User: The target is Mini-ribonuclease 3.

Target sequence: MENYFEPNLTDDQLRAISSIGLAHMGDAVFEVLVRTWLCAHGKATGRGLHQATIALVRAESQAEKAERILPLLTEEEAAVFRRGRNAHVKSVPGHATRAQYGEATALEALLGWLYLKGRRDRINALFRAMMEE

Starting binder sequence: SRRRERILAILEAQKQPTLADYWEVSGPFDDAREELKRQQKSGRPDYGLMARLEREIAGLREIIQEIKARLIAIHAARRAQ

Backbone model:
């Protein structure tokens, strides 16, 4: 791979990655997007940026955003999302419900999938929809 | 099936569908699509099963599209307020 900012994994390579592995990738992708959005909207100070990031990346916020974009997903994207939702297992984060954690994991799995597949324009479109209002 | 019938009743009664309704149909929809793909790649396809799967997929797709449209409309109405 010559450009790690622009991956284009094959379907076989993507199928070899677990939904939890995709969610770990999507966690990083979402955090980059959130921090970029905060910087673009004037939240560039260190403490302000950190606190605002935490509020947006926590499972409750991710679940709300996931529910907002779910009707916009293609059939393939929805299948990846559902598999991510069903893949959570052993522990639930502190204050998040089991359903919220599942939806947060689903969102992250979808974003990891899209990133590794090279669907950057699609990620951007979905992120804009998540951040509306 | 029974899930499909329940959700059709919600839509016909003009009730607001939920995300739970979506989850109930999306699983069977994905399962049917995967089975159809397996049949299409098979050396010995069961064409009767494929025809049934195609009808099931089409029916579930229509329900899913209607649920999505209603959820999008609700979201749009909230933004207008």
């Amino acid at each position: 791979m010559e450009n790690y900012f622009e991956p284009n994994l094959t379907d076989d390579q993507l199928r070899a990655i677990s939904s939890i592995g995709l969610a770990h990738m999507g966690d990083a992708v979402f955090e980059v997007l959130v921090r970029t959005w905060l910087c673009a909207h004037g939240k560039a100070t260190g403490r302000g940026l950190h606190q605002a990031t935490i509020a947006l990346v926590r499972a409750e916020s991710q679940a709300e955003k996931a529910e907002r974009i779910l009707p916009l997903l293609t059939e393939e994207e929805a299948a990846v999302f559902r598999r991510g939702r069903n893949a959570h297992v052993k522990s639930v984060p502190g204050h998040a419900t089991r359903a919220q954690y599942g939806e947060a994991t689903a969102l992250e799995a979808l974003l990891g999938w899209l990133y590794l597949k090279g669907r950057r324009d699609r990620i951007n479109a979905l992120f804009r929809a998540m951040m509306e209002e | 099936s029974r899930r499909r019938e329940r959700i059709l009743a919600i839509l016909e009664a003009q009730k607001q569908p939920t995300l739970a309704d979506y989850w109930e149909v999306s699983g069977p929809f994905d399962d049917a699509r995967e089975e159809l793909k397996r049949q299409q790649k098979s050396g010995r396809p069961d064409y009767g099963l494929m025809a049934r799967l195609e009808r099931e997929i089409a029916g579930l797709r229509e329900i899913i599209q209607e649920i999505k449209a209603r959820l999008i409309a609700i979201h749009a109405a909230r933004r207008a307020q």

Model: The structures and binding effects here are all computational predictions, with no experimental measurements behind them.

User: What does p.Tyr22Leu do to the binder?

Model: Predicted affinity is lower. Tyr22, on the binder's first helix, rests against target Leu70, and with leucine there the model cannot place the binder reliably. Leucine is still hydrophobic, so the size or shape of tyrosine probably matters. The starting design remains the baseline.

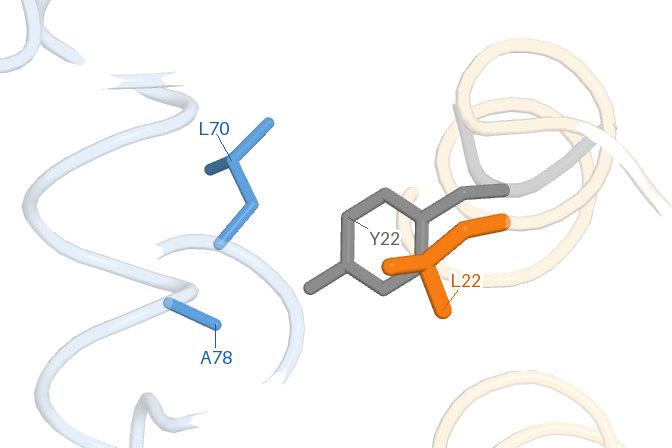
The p.Tyr22Leu mutation near target Leu70 and Ala78, with the old side chain gray, the new one orange and target residues blue. These views use one predicted model apiece and draw its polar contacts as dashes; the description keeps to bonds found in a majority of the models.

User: And p.Leu19Met + p.Tyr22Asp?

Model: The modelled interaction gets much weaker, and the binder's placement is uncertain. In the baseline, binder Leu19 lies against target Glu67. Replacing the neighboring Tyr22 with a short acid plausibly leaves target Leu70 without a nonpolar partner, though the methionine may share the blame.

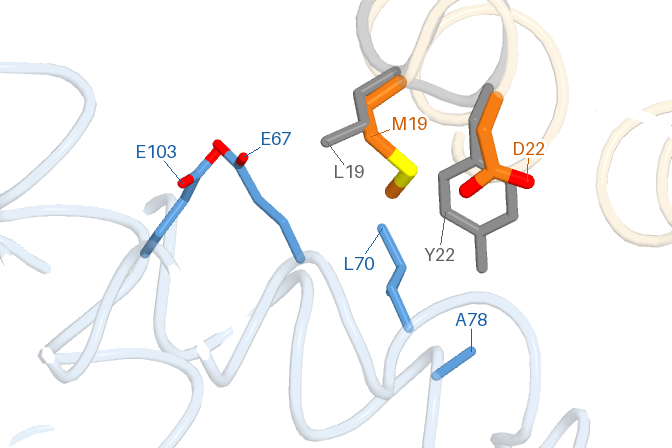
The p.Leu19Met + p.Tyr22Asp mutant laid onto the baseline pose, with target Glu67, Leu70, Ala78 and Glu103.

User: How does p.Phe29His + p.Lys37Glu + p.Glu62Ala + p.His75Phe fare?

Model: It is a far poorer predicted binder, with no dependable pose. Binder Phe29 normally leans on target Glu75, and His75, on the second helix, on target Arg68. The other two positions make no lasting contact. A smaller, more polar ring at 29 may be costly, but the four effects cannot be separated.

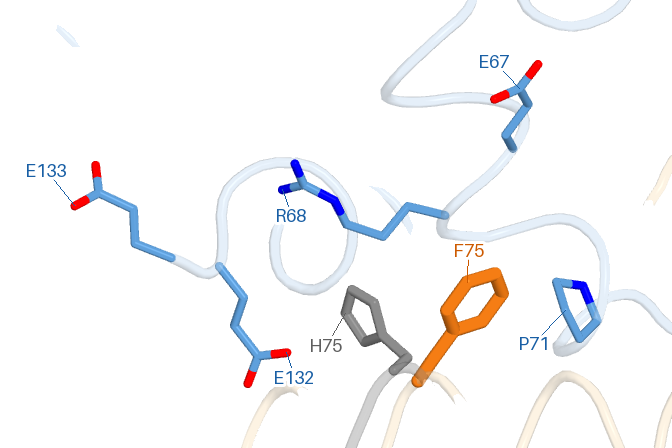
The p.His75Phe mutation with target Glu67, Arg68, Pro71, Glu132 and Glu133.

User: What about p.Lys68Glu?

Model: Predicted binding is sharply reduced, and no trustworthy pose emerges. Binder Lys68 lies across target Pro71 and hydrogen-bonds to the backbone of target Leu73, in a loop. Glutamate is shorter, oppositely charged and unable to donate that bond, which likely explains the loss.

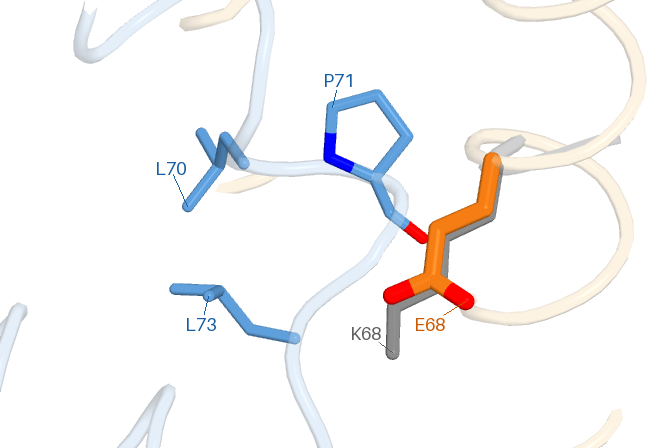
The p.Lys68Glu mutant laid onto the baseline pose, beside target Leu70, Pro71 and Leu73.

User: What happens with p.Ser26Met + p.Phe29Trp?

Model: Predicted affinity is much lower. Binder Ser26 only grazes target Arg82, while Phe29 meets target Glu75. Both replacements are bulkier and might crowd this part of the first helix, but the pose is too uncertain to show a clash.

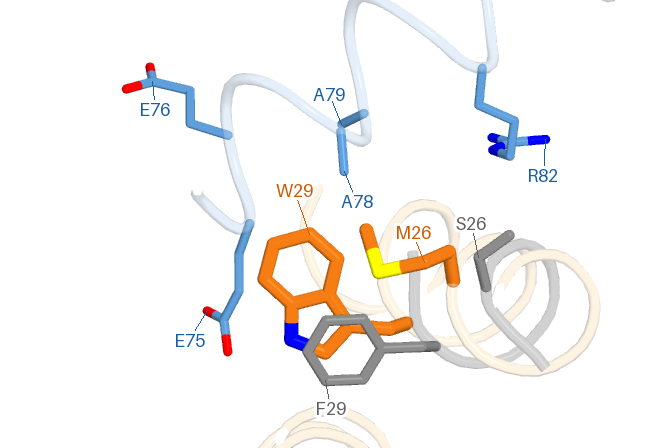
The p.Ser26Met + p.Phe29Trp pair near target Glu75, Ala78, Ala79 and Arg82.

User: And p.Tyr22Met + p.Arg33Gln?

Model: The modelled interaction weakens greatly, leaving no settled pose. The binder gives up both the ring against target Leu70 and the salt bridge from Arg33 to target Glu75, which neutral glutamine cannot form. Either loss could matter.

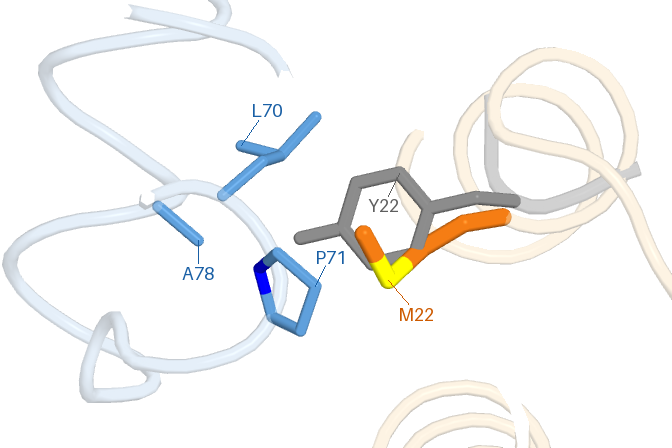
The p.Tyr22Met mutation beside target Leu70, Pro71 and Ala78.

User: What comes of p.Tyr22Phe + p.Phe29Leu + p.Arg61Gln + p.Leu71Arg?

Model: This mutant is a much poorer predicted binder and cannot be placed with confidence. Binder Tyr22 loses its hydroxyl, Phe29 its ring, and Arg61 the charge that pairs with target Glu75. Binder Leu71, which touches the nonpolar ring of target Pro71, becomes charged. No single cause can be picked out, and the starting design is still the baseline.

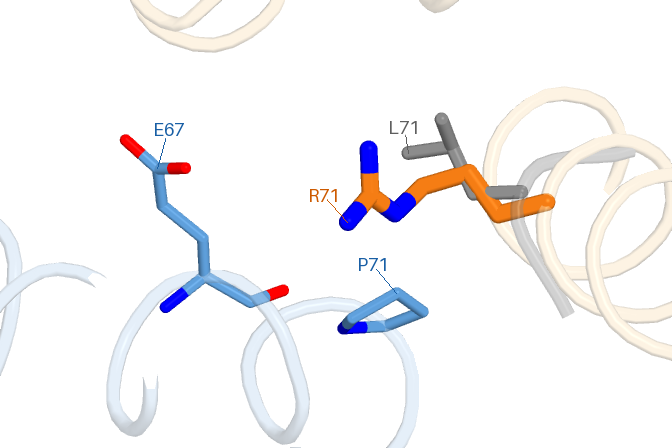
The p.Leu71Arg mutation near target Glu67 and Pro71, with the mutant laid onto the baseline pose.

User: What about p.Arg61Glu + p.Ile72Leu?

Model: Predicted binding is improved, and this becomes the baseline. Binder position 61 loses its salt bridge to target Glu75, so that bridge appears dispensable. The leucine at 72 keeps contact with target Pro71 but not target Leu72. Elsewhere, binder Leu19 gains target Ala66, Leu70 and Glu103, while Trp23, Phe29 and Asp30 each lose a contact. The binder may be seated a little differently, but neither mutation can be credited alone.

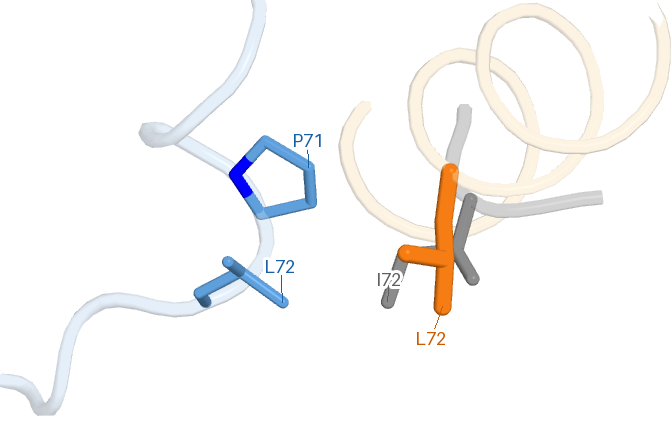
The p.Ile72Leu mutation beside target Pro71 and Leu72.

User: What does p.Pro17Ala do?

Model: Predicted affinity is much higher, and the mutation is carried forward. Neither residue makes steady contact with the target. Proline lacks the backbone NH that a helix uses for hydrogen bonding, so alanine probably makes the first helix more regular. Binder Lys15 gains a salt bridge to target Glu67 and Phe29 returns to target Glu75, while Leu19 gives up its recently added contacts.

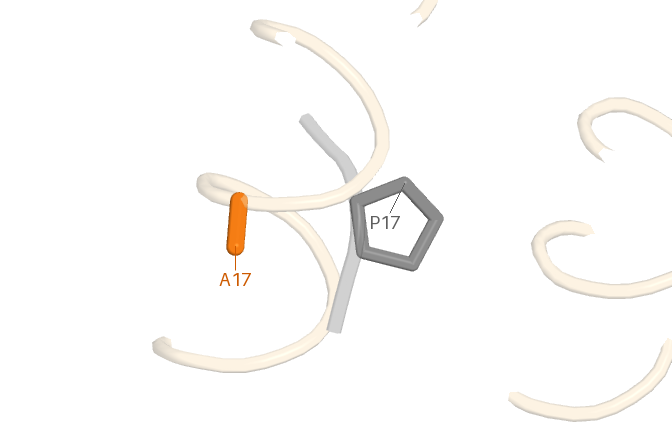
The p.Pro17Ala mutation, with the old binder laid onto the new pose and no target residue close enough to draw.

User: How about p.Leu19Ile + p.Tyr22Leu + p.Phe29Tyr + p.Leu72Tyr?

Model: The modelled interaction gets far weaker. In this baseline, binder Tyr22 touches target Leu70 and Arg82 and hydrogen-bonds to the arginine, whereas leucine only brushes Leu70. The other three replacements keep or extend their contacts. Position 22 is the likeliest culprit, since the same mutation was unfavorable alone.

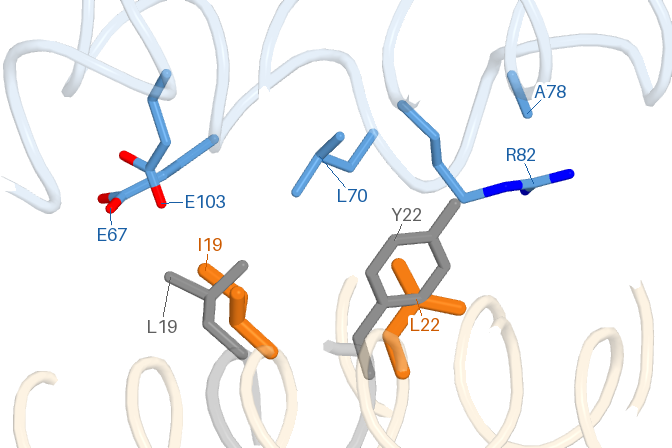
The p.Leu19Ile + p.Tyr22Leu pair with target Glu67, Leu70, Arg82 and Glu103.

User: And p.Asp30Ala + p.His75Phe?

Model: Predicted binding is essentially unchanged, so the baseline stays. Alanine at binder position 30 still touches target Arg82 but loses the salt bridge, along with an unfavorable closeness to target Glu75. Phe75 trades histidine's hydrogen bonds to the backbone of target Glu67 and Arg68 for broader contact with Glu67, Arg68 and Pro71. Binder Tyr22 also lets go of Arg82. Gains and losses may cancel.

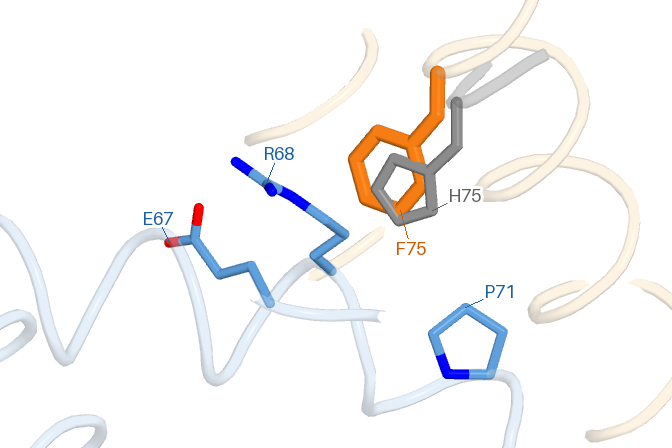
The p.His75Phe mutation against target Glu67, Arg68 and Pro71.

User: What about p.Leu19Ile + p.Ser26Ala + p.Gln65Ala + p.His75Phe?

Model: It is a better predicted binder, and all four mutations enter the baseline. Binder Phe75 again spreads over target Glu67, Arg68 and Pro71, this time with Asp30 retained. Ile19 still meets target Glu67, Ala26 skims target Arg82, and position 65 has no stable contact. Binder Trp23 gains a hydrogen bond to target Glu103, and Phe29 reaches Arg82. The wider coverage is a plausible benefit, but the credit belongs to the set.

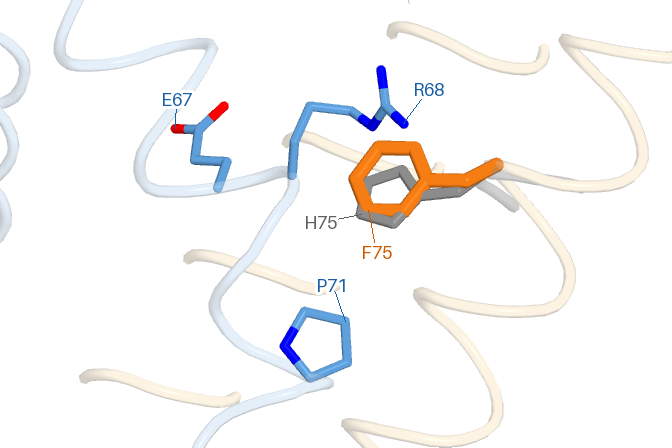
The p.His75Phe mutation with target Glu67, Arg68 and Pro71.

User: What follows from p.Arg33Met + p.Leu71Val + p.Leu72Arg + p.Phe75Leu?

Model: Predicted affinity falls steeply. Methionine at binder position 33 loses the salt bridge to target Glu75, and leucine at 75 touches only target Arg68. Binder Val71 and Arg72 still reach target Pro71, though one is smaller and the other charged. The lost ion pair and thinner cover over the proline probably both contribute.

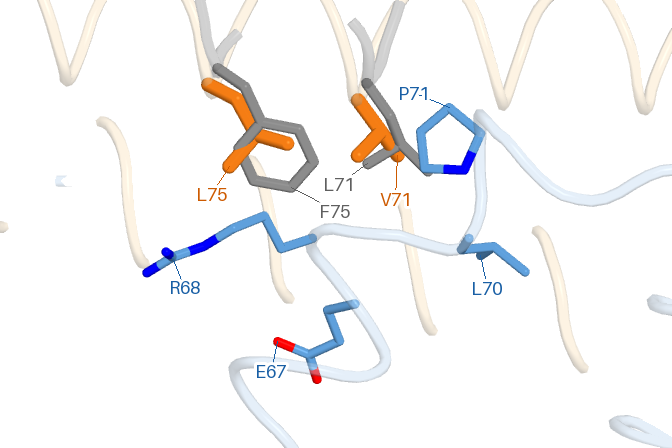
The p.Leu71Val + p.Phe75Leu pair near target Glu67, Arg68, Leu70 and Pro71.

User: And p.Tyr22Trp + p.Arg79His?

Model: Predicted binding is greatly reduced. Binder Trp22 touches target Leu70 and Pro71 but loses tyrosine's contact and hydrogen bond with Arg82, while Phe29 slips off Arg82 and Trp23 loses its bond to target Glu103. Binder His79 escapes the like charge of target Arg68 and bonds to the backbone of Glu133. That looks helpful, so suspicion falls on the tryptophan.

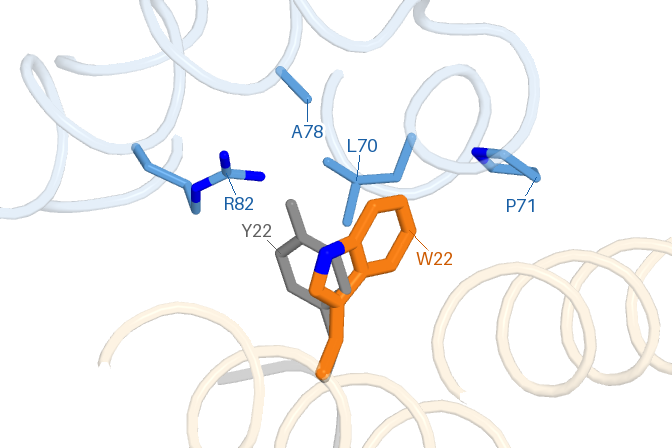
The p.Tyr22Trp mutation among target Leu70, Pro71, Ala78 and Arg82.

User: What does p.Lys15Pro do?

Model: The modelled interaction becomes much weaker. Binder Lys15 forms a salt bridge with target Glu67, and proline makes no lasting contact. It may also distort the first helix, as inferred for Pro17, and this mutant cannot separate lost charge from backbone strain.

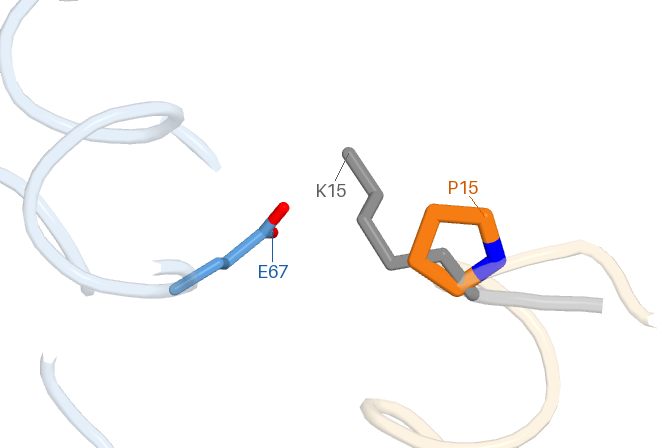
The p.Lys15Pro mutation beside target Glu67.

User: And p.Ala26Ser?

Model: Predicted affinity is about the same, and the baseline keeps alanine. Both small side chains just brush target Arg82. This suggests that the alanine contributed little to the earlier four-mutation gain.

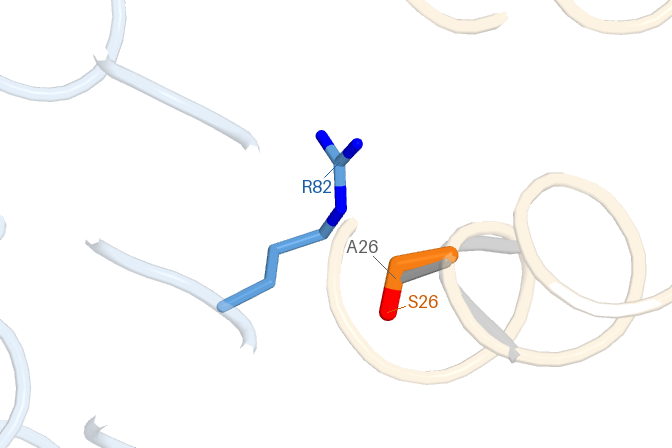
The p.Ala26Ser mutation next to target Arg82.

User: How does p.Ile19Leu + p.Asp30Glu + p.Phe75Leu + p.Arg79Lys do?

Model: It is a far poorer predicted binder. Binder Glu30 keeps the negative charge but touches target Ala79 instead of pairing with Arg82, and Tyr22 loses Arg82 too. Binder Leu75 again meets only target Arg68, while Leu19 stays on Glu67. Lys79 gains a salt bridge to target Glu132 and a backbone hydrogen bond to Glu133, but these apparently cannot offset the losses.

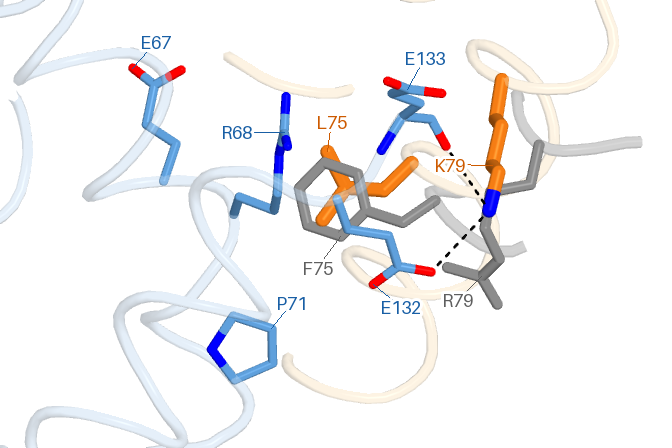
The p.Phe75Leu + p.Arg79Lys pair with target Glu67, Arg68, Pro71, Glu132 and Glu133.

User: What about p.Phe29Asp + p.Leu71Met?

Model: Predicted binding is reduced. Binder Phe29 spans target Glu75 and Arg82, whereas aspartate holds neither and may be repelled by the glutamate. Binder Met71 keeps target Pro71 and adds Leu70, but Tyr22 and Trp23 lose their hydrogen bonds to target Arg82 and Glu103. The missing ring is the likelier cause.

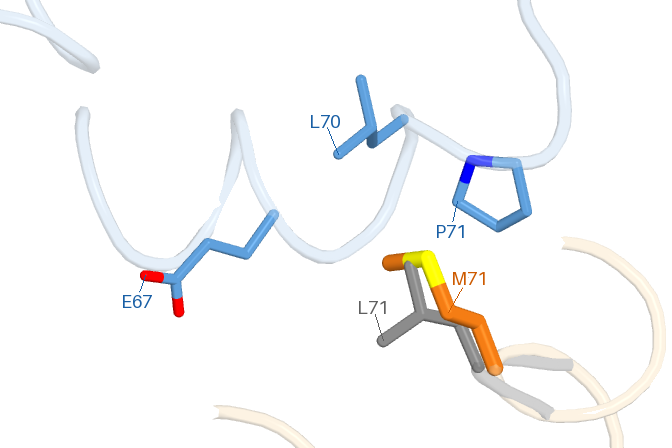
The p.Leu71Met mutation near target Glu67, Leu70 and Pro71.

User: And p.Ala17Pro + p.Ala26Ser + p.Phe29His + p.Leu72Ile?

Model: Predicted affinity is far lower, and the binder has no reliable placement. Proline returns to the first helix, undoing a large predicted gain. Histidine replaces the ring against target Glu75 and Arg82, and isoleucine changes the side chain touching target Pro71. Serine at 26 was neutral alone, so the proline and perhaps the histidine are the main suspects.

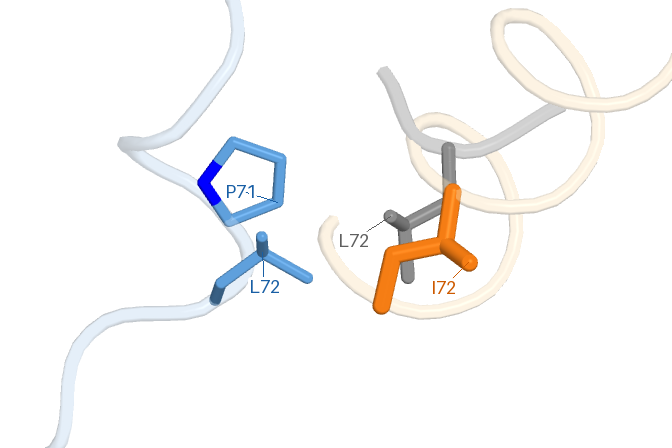
The p.Leu72Ile mutation beside target Pro71 and Leu72.

User: Which design is best overall?

Model: It is the standing baseline, p.Pro17Ala + p.Leu19Ile + p.Ser26Ala + p.Arg61Glu + p.Gln65Ala + p.Ile72Leu + p.His75Phe. Its predicted binding is far better than the starting design's, and its interface is modelled with confidence.

Final sequence: SRRRERILAILEAQKQATIADYWEVAGPFDDAREELKRQQKSGRPDYGLMARLEREIAGLEEIIAEIKARLLAIFAARRAQ

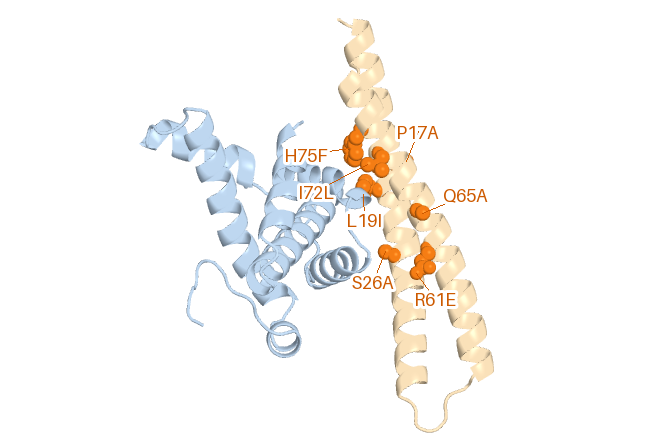
The whole final complex, with the target pale blue, the binder pale orange and side chains that differ from the start as orange spheres.

User: What does this target want from a binder?

Model: The predictions favor aromatic side chains on the first helix, gathered around target Arg82. Binder Tyr22 covers target Leu70 and hydrogen-bonds to Arg82, and every mutant replacing it fares worse, though only leucine is tested alone. Trp23, never varied, touches target Phe81, Arg82 and Arg85 and bonds to Glu103. Phe29 spans target Glu75 and Arg82, with a small residue at 26 nearby.

Charges flank this patch, with binder Lys15 pairing with target Glu67 and Arg33 with Glu75. Binder Asp30 pairs with Arg82, although one mutant loses that bridge at no net predicted cost.

On the second helix, the predictions favor surrounding target Pro71 with the nonpolar binder residues Leu71, Leu72 and Phe75, while Lys68 donates a hydrogen bond to the backbone of target Leu73. Binder Arg78 pairs with target Glu64, though it and Arg79 sit near the like charge of target Arg68.

The clearest things to avoid are proline at binder position 15 or 17, glutamate at 68 and leucine at 22. Mutants that replace Phe29 or Arg33, or put leucine at 75, also have lower predicted affinity, but always alongside other mutations. Extra contacts at the edge do not appear to make up for disturbing the groups around target Arg82 and Pro71.